Variants of a nanobody against cellular retinoic acid-binding protein 2

The target was cellular retinoic acid-binding protein 2 from Mytilus.

Target sequence: MALDEIKAQICGKWKLDRSENFDDFLKELGLNVVFRKMAESAKPVVEFTIEDNTIKMISKVSFFNQVINIKLDGEYQQSFEGTEMNCNSKWENNKLITEANPIDGKGKTQKFQRERVNDELVQTMWVGDVVCVRTFKPTD

Starting nanobody, numbered sequentially along the chain: QLQLVESGGGLVQAGGSMRLSCAASGTISNYMIGWHRQAPGKQRELVAHILNSATYYDDSVKGRFTISRDNTKNTVYLQMNSLKVEDTAVYYCAAIPVRGDASLYWGQGTQVTVSS

Computed backbone of the complex, before any changes:
């Protein structure tokens, strides 16, 4: 079952270890240098839990706290770097895949993929021609 | 240029409540908007800010103050409950855009006075 596999592979606490192309990703989204520097300096801890057939993602950084309830059976909303997105998620081939579309129709479609690889959580993010990878390690 | 106008300040007794409004001259969806305050003889300090659905509160007001926004009215609110004398200050609304030039816009401020 998808939720059982997600619980076994994705759930838990994860701390950001490294990023590739994150500045280019944020530039493609149009964030100014102030917000790009804020985002790049952050070392978030993300926690995934399952509650009532919903995947709860808790992201904590020094200047924001955010909780997102990820649904596999319909649209849900999430905020990413100042933009509200309509999201659809699926579990496929051991990957949690999300497609996110701007609610106001202004901006770019984003795609996210989360996968456990060698006891690391690998988050891949696409926008336009930019591919960004953020890798998290298990934390207490 | 985004213009910000605060309202809702005044005199209130300790333990009371007050709601501040920050009306913007244009669309606020591209901005992080926050409330700052400056007590007499002190530096201006961040109280709370909101960016879309994400919020932040200074520890001194957490649990007592709530920031919210209404994009259809281009307005940000600060609901202040369980007010204390030390909350007395001029409260300023501030906005900084997420995209484009990172200009910081300030309102003129509204006085909040909490009497014991």
């Amino acid at each position: 079952m998808a939720l059982d596999e997600i619980k076994a592979q994705i759930c838990g606490k994860w701390k950001l270890d490294r990023s590739e192309n994150f500045d280019d990703f944020l530039k493609e989204l149009g964030l100014n240098v102030v917000f790009r520097k804020m985002a790049e300096s952050a070392k978030p801890v993300v926690e995934f839990t399952i509650e009532d057939n919903t995947i709860k993602m808790i992201s904590k950084v020094s200047f924001f706290n955010q909780v997102i309830n990820i649904k596999l059976d319909g649209e849900y909303q999430q905020s990413f770097e100042g933009t509200e997105m309509n999201c659809n998620s699926k579990w496929e081939n051991n990957k949690l895949i999300t497609e996110a579309n701007p609610i106001d129709g202004k901006g770019k479609t984003q795609k996210f993929q989360r996968e456990r690889v060698n006891d690391e959580l690998v988050q891949t993010m696409w926008v336009g021609d930019v591919v960004c990878v953020r890798t998290f390690k298990p934390t207490d | 240029q985004l213009q910000l106008v605060e309202s809702g300040g005044g005199l209130v007794q300790a333990g009371g409540s007050m709601r501040l409004s920050c009306a913007a001259s244009g669309t606020i969806s591209n901005y992080m908007i926050g409330w700052h305050r400056q007590a007499p003889g002190k530096q201006r300090e961040l109280v709370a800010h909101i960016l879309n659905s994400a919020t932040y509160y200074d520890d001194s007001v957490k649990g007592r103050f709530t920031i919210s926004r209404d994009n259809t009215k281009n307005t940000v609110y600060l609901q202040m409950n369980s007010l204390k004398v030390e909350d007395t200050a001029v409260y300023y609304c501030a906005a900084i855009p997420v995209r484009g030039d990172a200009s910081l816009y300030w309102g003129q401020g509204t006085q909040v006075t909490v009497s014991s």

Every structure and binding effect described here was predicted by computation, not measured.

The first mutant changed Pro97 to Leu in CDR3 of the starting nanobody, the initial parent, and was predicted to be very harmful. The backbone of Pro97 had formed a hydrogen bond with target Asn32, whereas the mutant had no reliable binding pose. The bulkier side chain may have disturbed the loop.

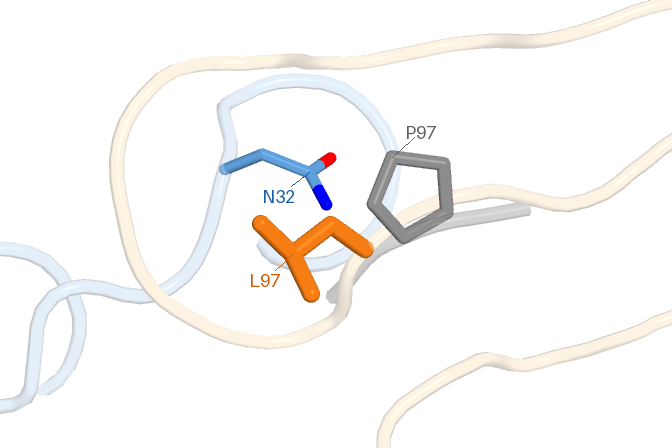
Pro97 to Leu beside target Asn32, with the old side chain in gray, the new one in orange and the target in blue. Only one of the repeated predictions is pictured each time, with dashes for its possible hydrogen bonds; the text follows the consensus of the predictions, so the two can differ.

Changing Leu51 to Ala and Ser53 to Ala in CDR2 was also predicted to be very harmful. Leu51 had rested against target Phe64 and Gly82, while Ser53 only grazed target Gln66, Ser79 and Glu84. The mutant could not be placed with confidence. Lost hydrophobic contact at position 51 was a plausible cause, but neither change was tested alone.

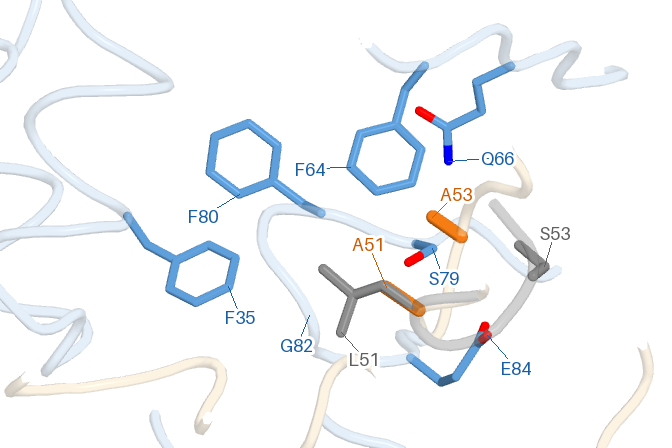
Leu51 to Ala and Ser53 to Ala, laid onto the parent's pose near target Phe64, Gln66, Ser79, Gly82 and Glu84.

For Asn52 to Lys in CDR2, the predicted effect was severely harmful. Asn52 had lain against target Ser79, Gly82 and Glu84 and hydrogen-bonded to the Gly82 backbone. No dependable complex emerged with lysine, suggesting that its long, charged side chain fitted poorly despite the nearby glutamate.

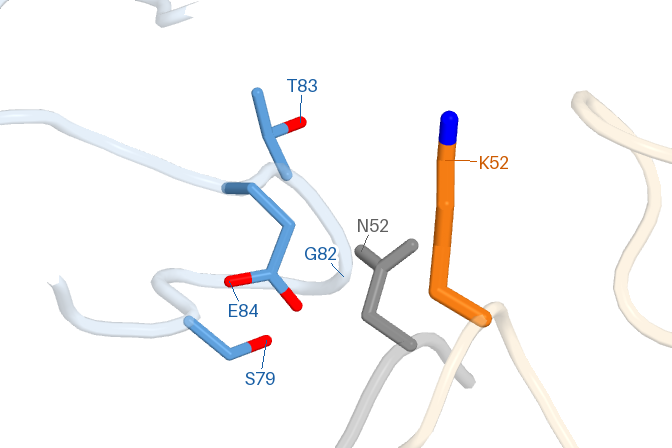
Asn52 to Lys, with target Ser79, Gly82, Thr83 and Glu84.

A CDR3 mutant combining Gly100 to Gln with Asp101 to Tyr was predicted to be very harmful. Target Asn32 had made a hydrogen bond with the Gly100 backbone and only slight contact with Asp101. The mutant's placement was uncertain. The loop may have needed the small size or backbone freedom of glycine, although the tyrosine could also have contributed.

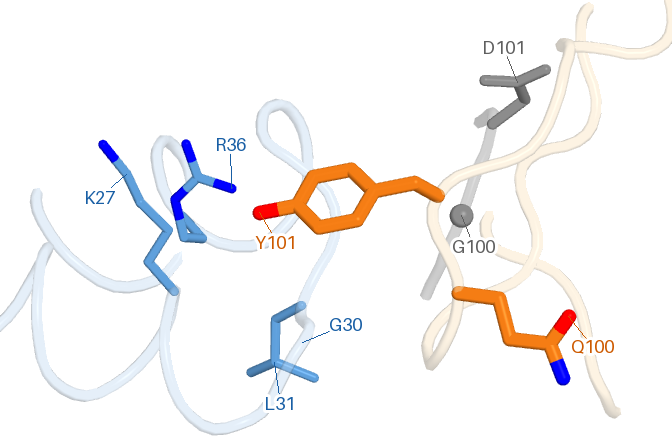
Gly100 to Gln and Asp101 to Tyr, with target Lys27, Gly30, Leu31 and Arg36.

Arg99 to Pro, in the same loop, was predicted to be highly harmful. The arginine had lain along target Gly30 and Leu31 and formed hydrogen bonds with target Thr83 and the backbone of target Leu29. Proline, which cannot donate hydrogen bonds and restricts the backbone, gave no credible pose, probably because this bridge between two parts of the target was lost.

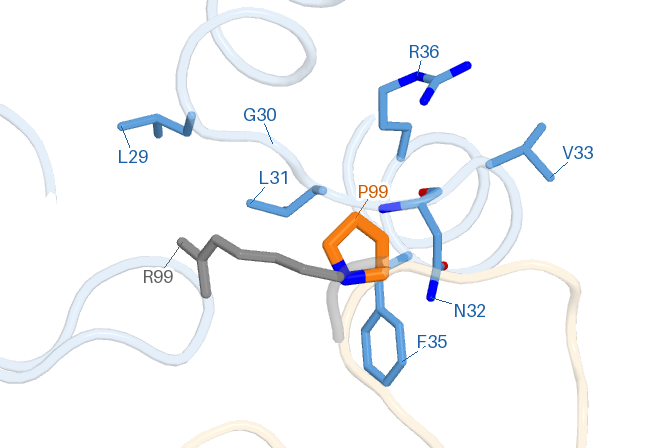
Arg99 to Pro, laid onto the parent's pose near target Leu29, Gly30, Leu31 and Asn32.

Together, Ile96 to Thr and Pro97 to Ser were predicted to be harmless but of no benefit, so the parent was retained. Thr96 kept the contact that isoleucine had made with target Phe35, and Ser97 kept the backbone hydrogen bond to target Asn32. The proline ring thus appeared dispensable, at least in this pairing.

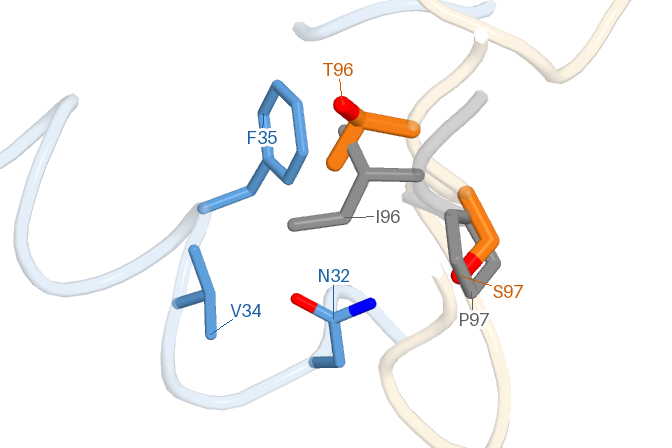
Ile96 to Thr and Pro97 to Ser, with target Asn32, Val34 and Phe35.

The prediction for Tyr56 to His in CDR2 was neutral, and the change was not kept. Like tyrosine, histidine sat against target Phe63, and it added a hydrogen bond to the backbone of target Ser62. Either flat ring seemed adequate, with no evident net gain from the extra bond.

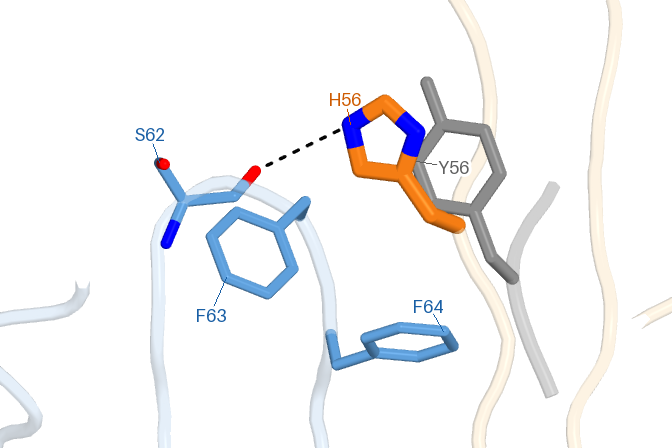
Tyr56 to His, with target Ser62, Phe63 and Phe64.

Pro97 to Val was predicted to be harmful, though less so than leucine. Without a trustworthy pose, the fate of the backbone bond to target Asn32 was unknown. The tolerance of proline and serine suggested that this position suited compact residues better than branched hydrophobic ones.

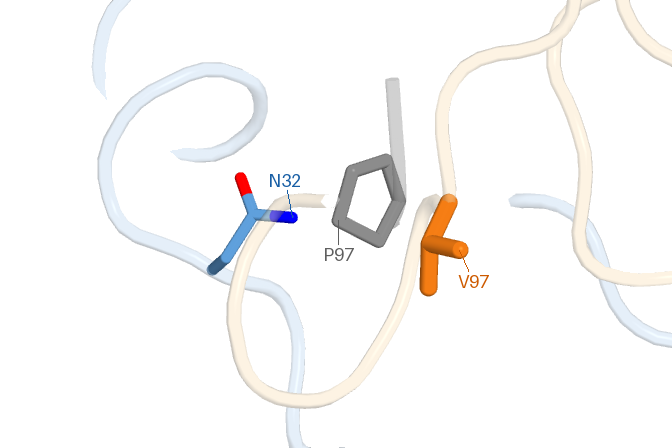
Pro97 to Val beside target Asn32.

Pairing Ala54 to Asp in CDR2 with Ala102 to Arg in CDR3 had a very harmful predicted effect. Ala54 had touched target Phe64, and Ala102 had touched target Asn32 and Val34, but the mutant yielded no convincing complex. Each change put a larger, charged residue near a hydrophobic one on the target, and either could have been responsible.

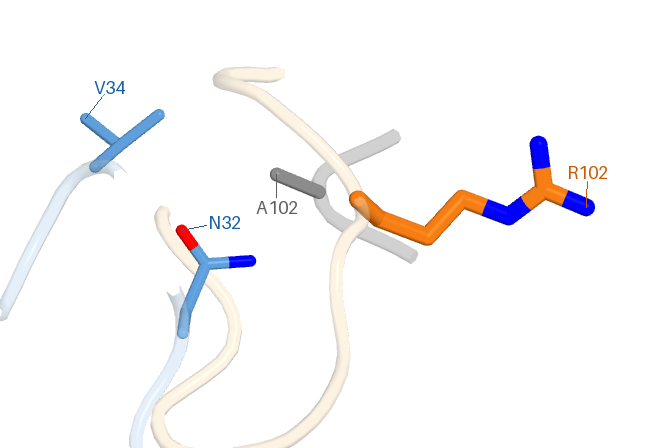
Ala102 to Arg, with target Asn32 and Val34.

Pro97 to Leu combined with Asp101 to Trp was predicted to be very harmful. In the parent, target Asn32 bonded to the Pro97 backbone and brushed Asp101; the mutant had no well-defined position. Leu97 alone had already caused a large predicted loss, so the result said little about tryptophan except that it offered no rescue.

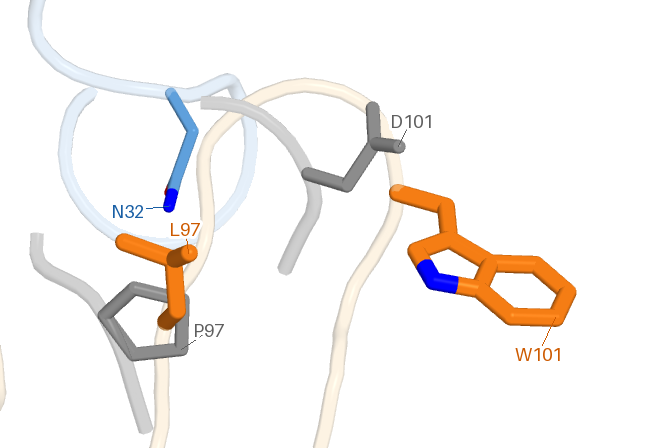
Pro97 to Leu and Asp101 to Trp, laid onto the parent's pose beside target Asn32.

Ser29 to Gly in CDR1 was predicted to be helpful, and this mutant became the parent. Both residues made only marginal contact with target Gly82, so the contacts did not explain the gain. Glycine may have allowed a more favorable loop shape.

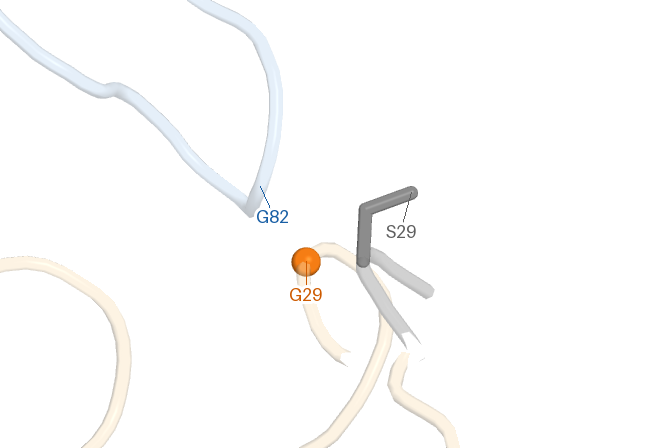
Ser29 to Gly beside target Gly82.

On the new parent, Gly100 to Asp was predicted to be severely harmful. The glycine backbone had bonded to target Asn32, and with aspartate the binding pose became unreliable. This single change supported the inference that the loop needed glycine here, for its flexibility or its lack of a side chain.

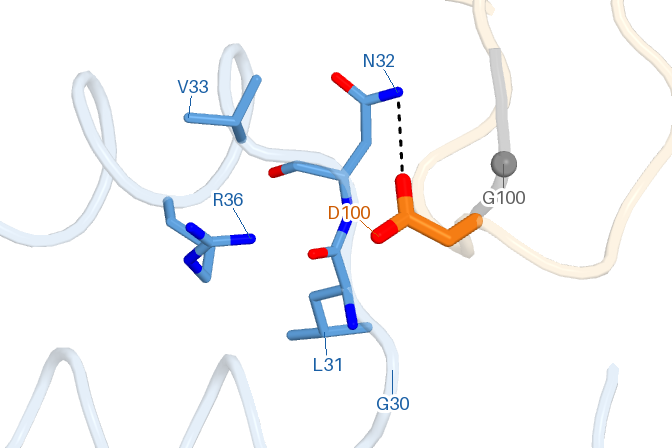
Gly100 to Asp, with target Gly30, Leu31, Asn32, Val33 and Arg36.

Changing Asn52 to Pro was predicted to be very harmful as well. In this parent, Asn52 contacted target Ser79 and hydrogen-bonded to the backbone of target Gly82. The mutant could not be positioned reliably, perhaps because the rigid ring distorted the CDR2 turn.

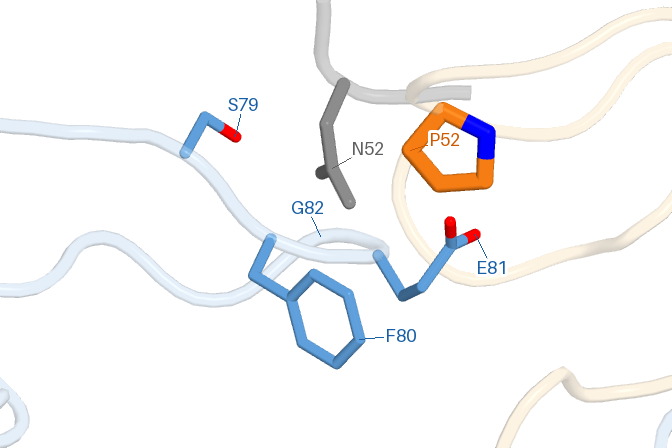
Asn52 to Pro, with target Ser79, Phe80, Glu81 and Gly82.

Ala102 to Pro was predicted to be helpful and was carried forward with Gly29. Alanine had contacted target Asn32 and Val34, whereas proline lay against Val34 alone. No new contact accounted for the gain, but the nonpolar ring may have suited the valine or steadied CDR3.

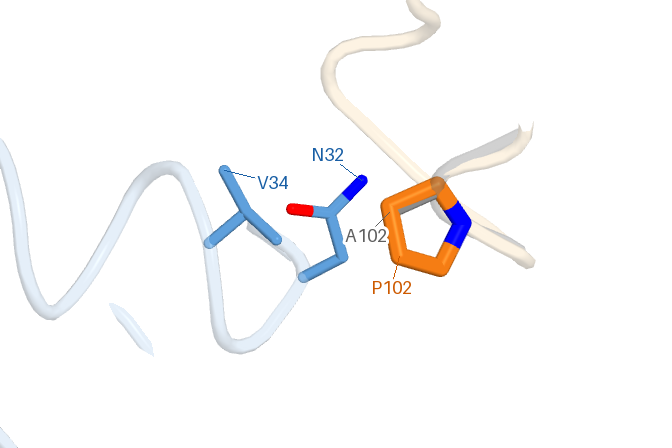
Ala102 to Pro, with target Asn32 and Val34.

Made together in CDR2, Asn52 to Gly and Thr55 to Tyr were predicted to be very helpful, and both entered the parent. Asn52 had rested against target Ser79 and Gly82, while Gly52 only skimmed target Ser79 and Glu84. Tyr55 preserved threonine's backbone-to-backbone hydrogen bond with Asn65, in a target strand, and also lay against that residue. Elsewhere, binder Pro102 gained contact with target Asn32. The aromatic ring may have extended the interface, and glycine may have eased a turn that accepted neither lysine nor proline, but their contributions were not separated.

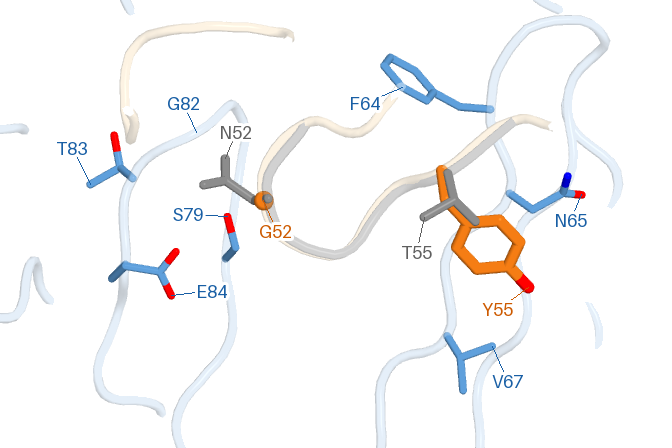
Asn52 to Gly and Thr55 to Tyr, with target Phe64, Asn65, Val67, Ser79, Gly82 and Glu84.

Ser53 to Asn was predicted to be harmless, with no clear gain, and was not adopted. Serine had hydrogen-bonded to target Gln66 and Gln78. Asparagine lost the bond to Gln66 but both bonded to and rested against Gln78, apparently an even trade.

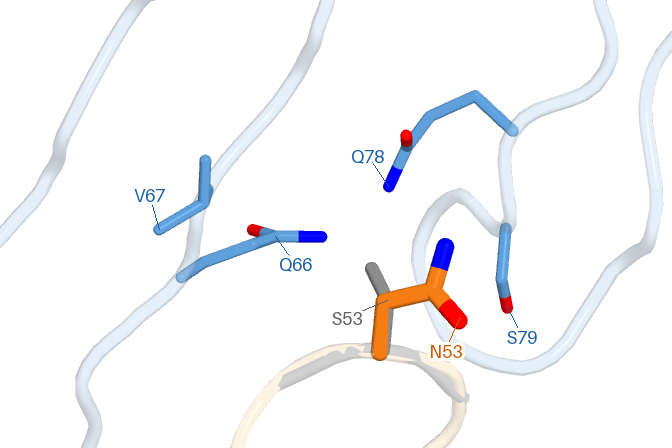
Ser53 to Asn, with target Gln66, Val67, Gln78 and Ser79.

The best design overall carried Ser29 to Gly, Asn52 to Gly, Thr55 to Tyr and Ala102 to Pro. It was predicted to bind far better than the starting nanobody, and its interface was modelled with confidence.

Final sequence: QLQLVESGGGLVQAGGSMRLSCAASGTIGNYMIGWHRQAPGKQRELVAHILGSAYYYDDSVKGRFTISRDNTKNTVYLQMNSLKVEDTAVYYCAAIPVRGDPSLYWGQGTQVTVSS

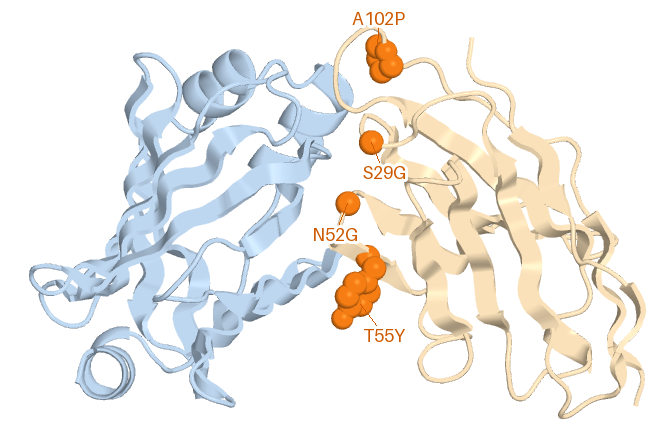
The whole final complex, with the target in pale blue, the binder in pale orange and the side chains that differ from the start as orange spheres.

Overall, the predictions favored a CDR3 fitted to the target's loop and helical residues from Leu29 to Phe35. The backbones of binder Pro97, Val98 and Gly100 bonded to target Asn32, while nonpolar Ile96, Val98 and Pro102 covered target Leu31, Val34 and Phe35. The long, polar side chain of binder Arg99 reached target Thr83 and the backbones of target Leu29 and Glu81. The preferred loop had a compact residue at 97, arginine at 99, glycine at 100 and proline at 102.

Around target Phe63 and Phe64, the favored design presented the nonpolar or ring-bearing residues Met32, His49, Leu51, Ala54 and Tyr56, with histidine also acceptable at 56. The predictions further favored glycine at binder position 29 and glycine at 52 together with tyrosine at 55, and they accepted a small polar residue at 53. They disfavored leucine or valine at 97, proline at 52 or 99, lysine at 52 and aspartate at 100. On the weaker evidence of paired changes, they also argued against trimming Leu51 and Ser53 to alanine and against placing charges at 54 and 102.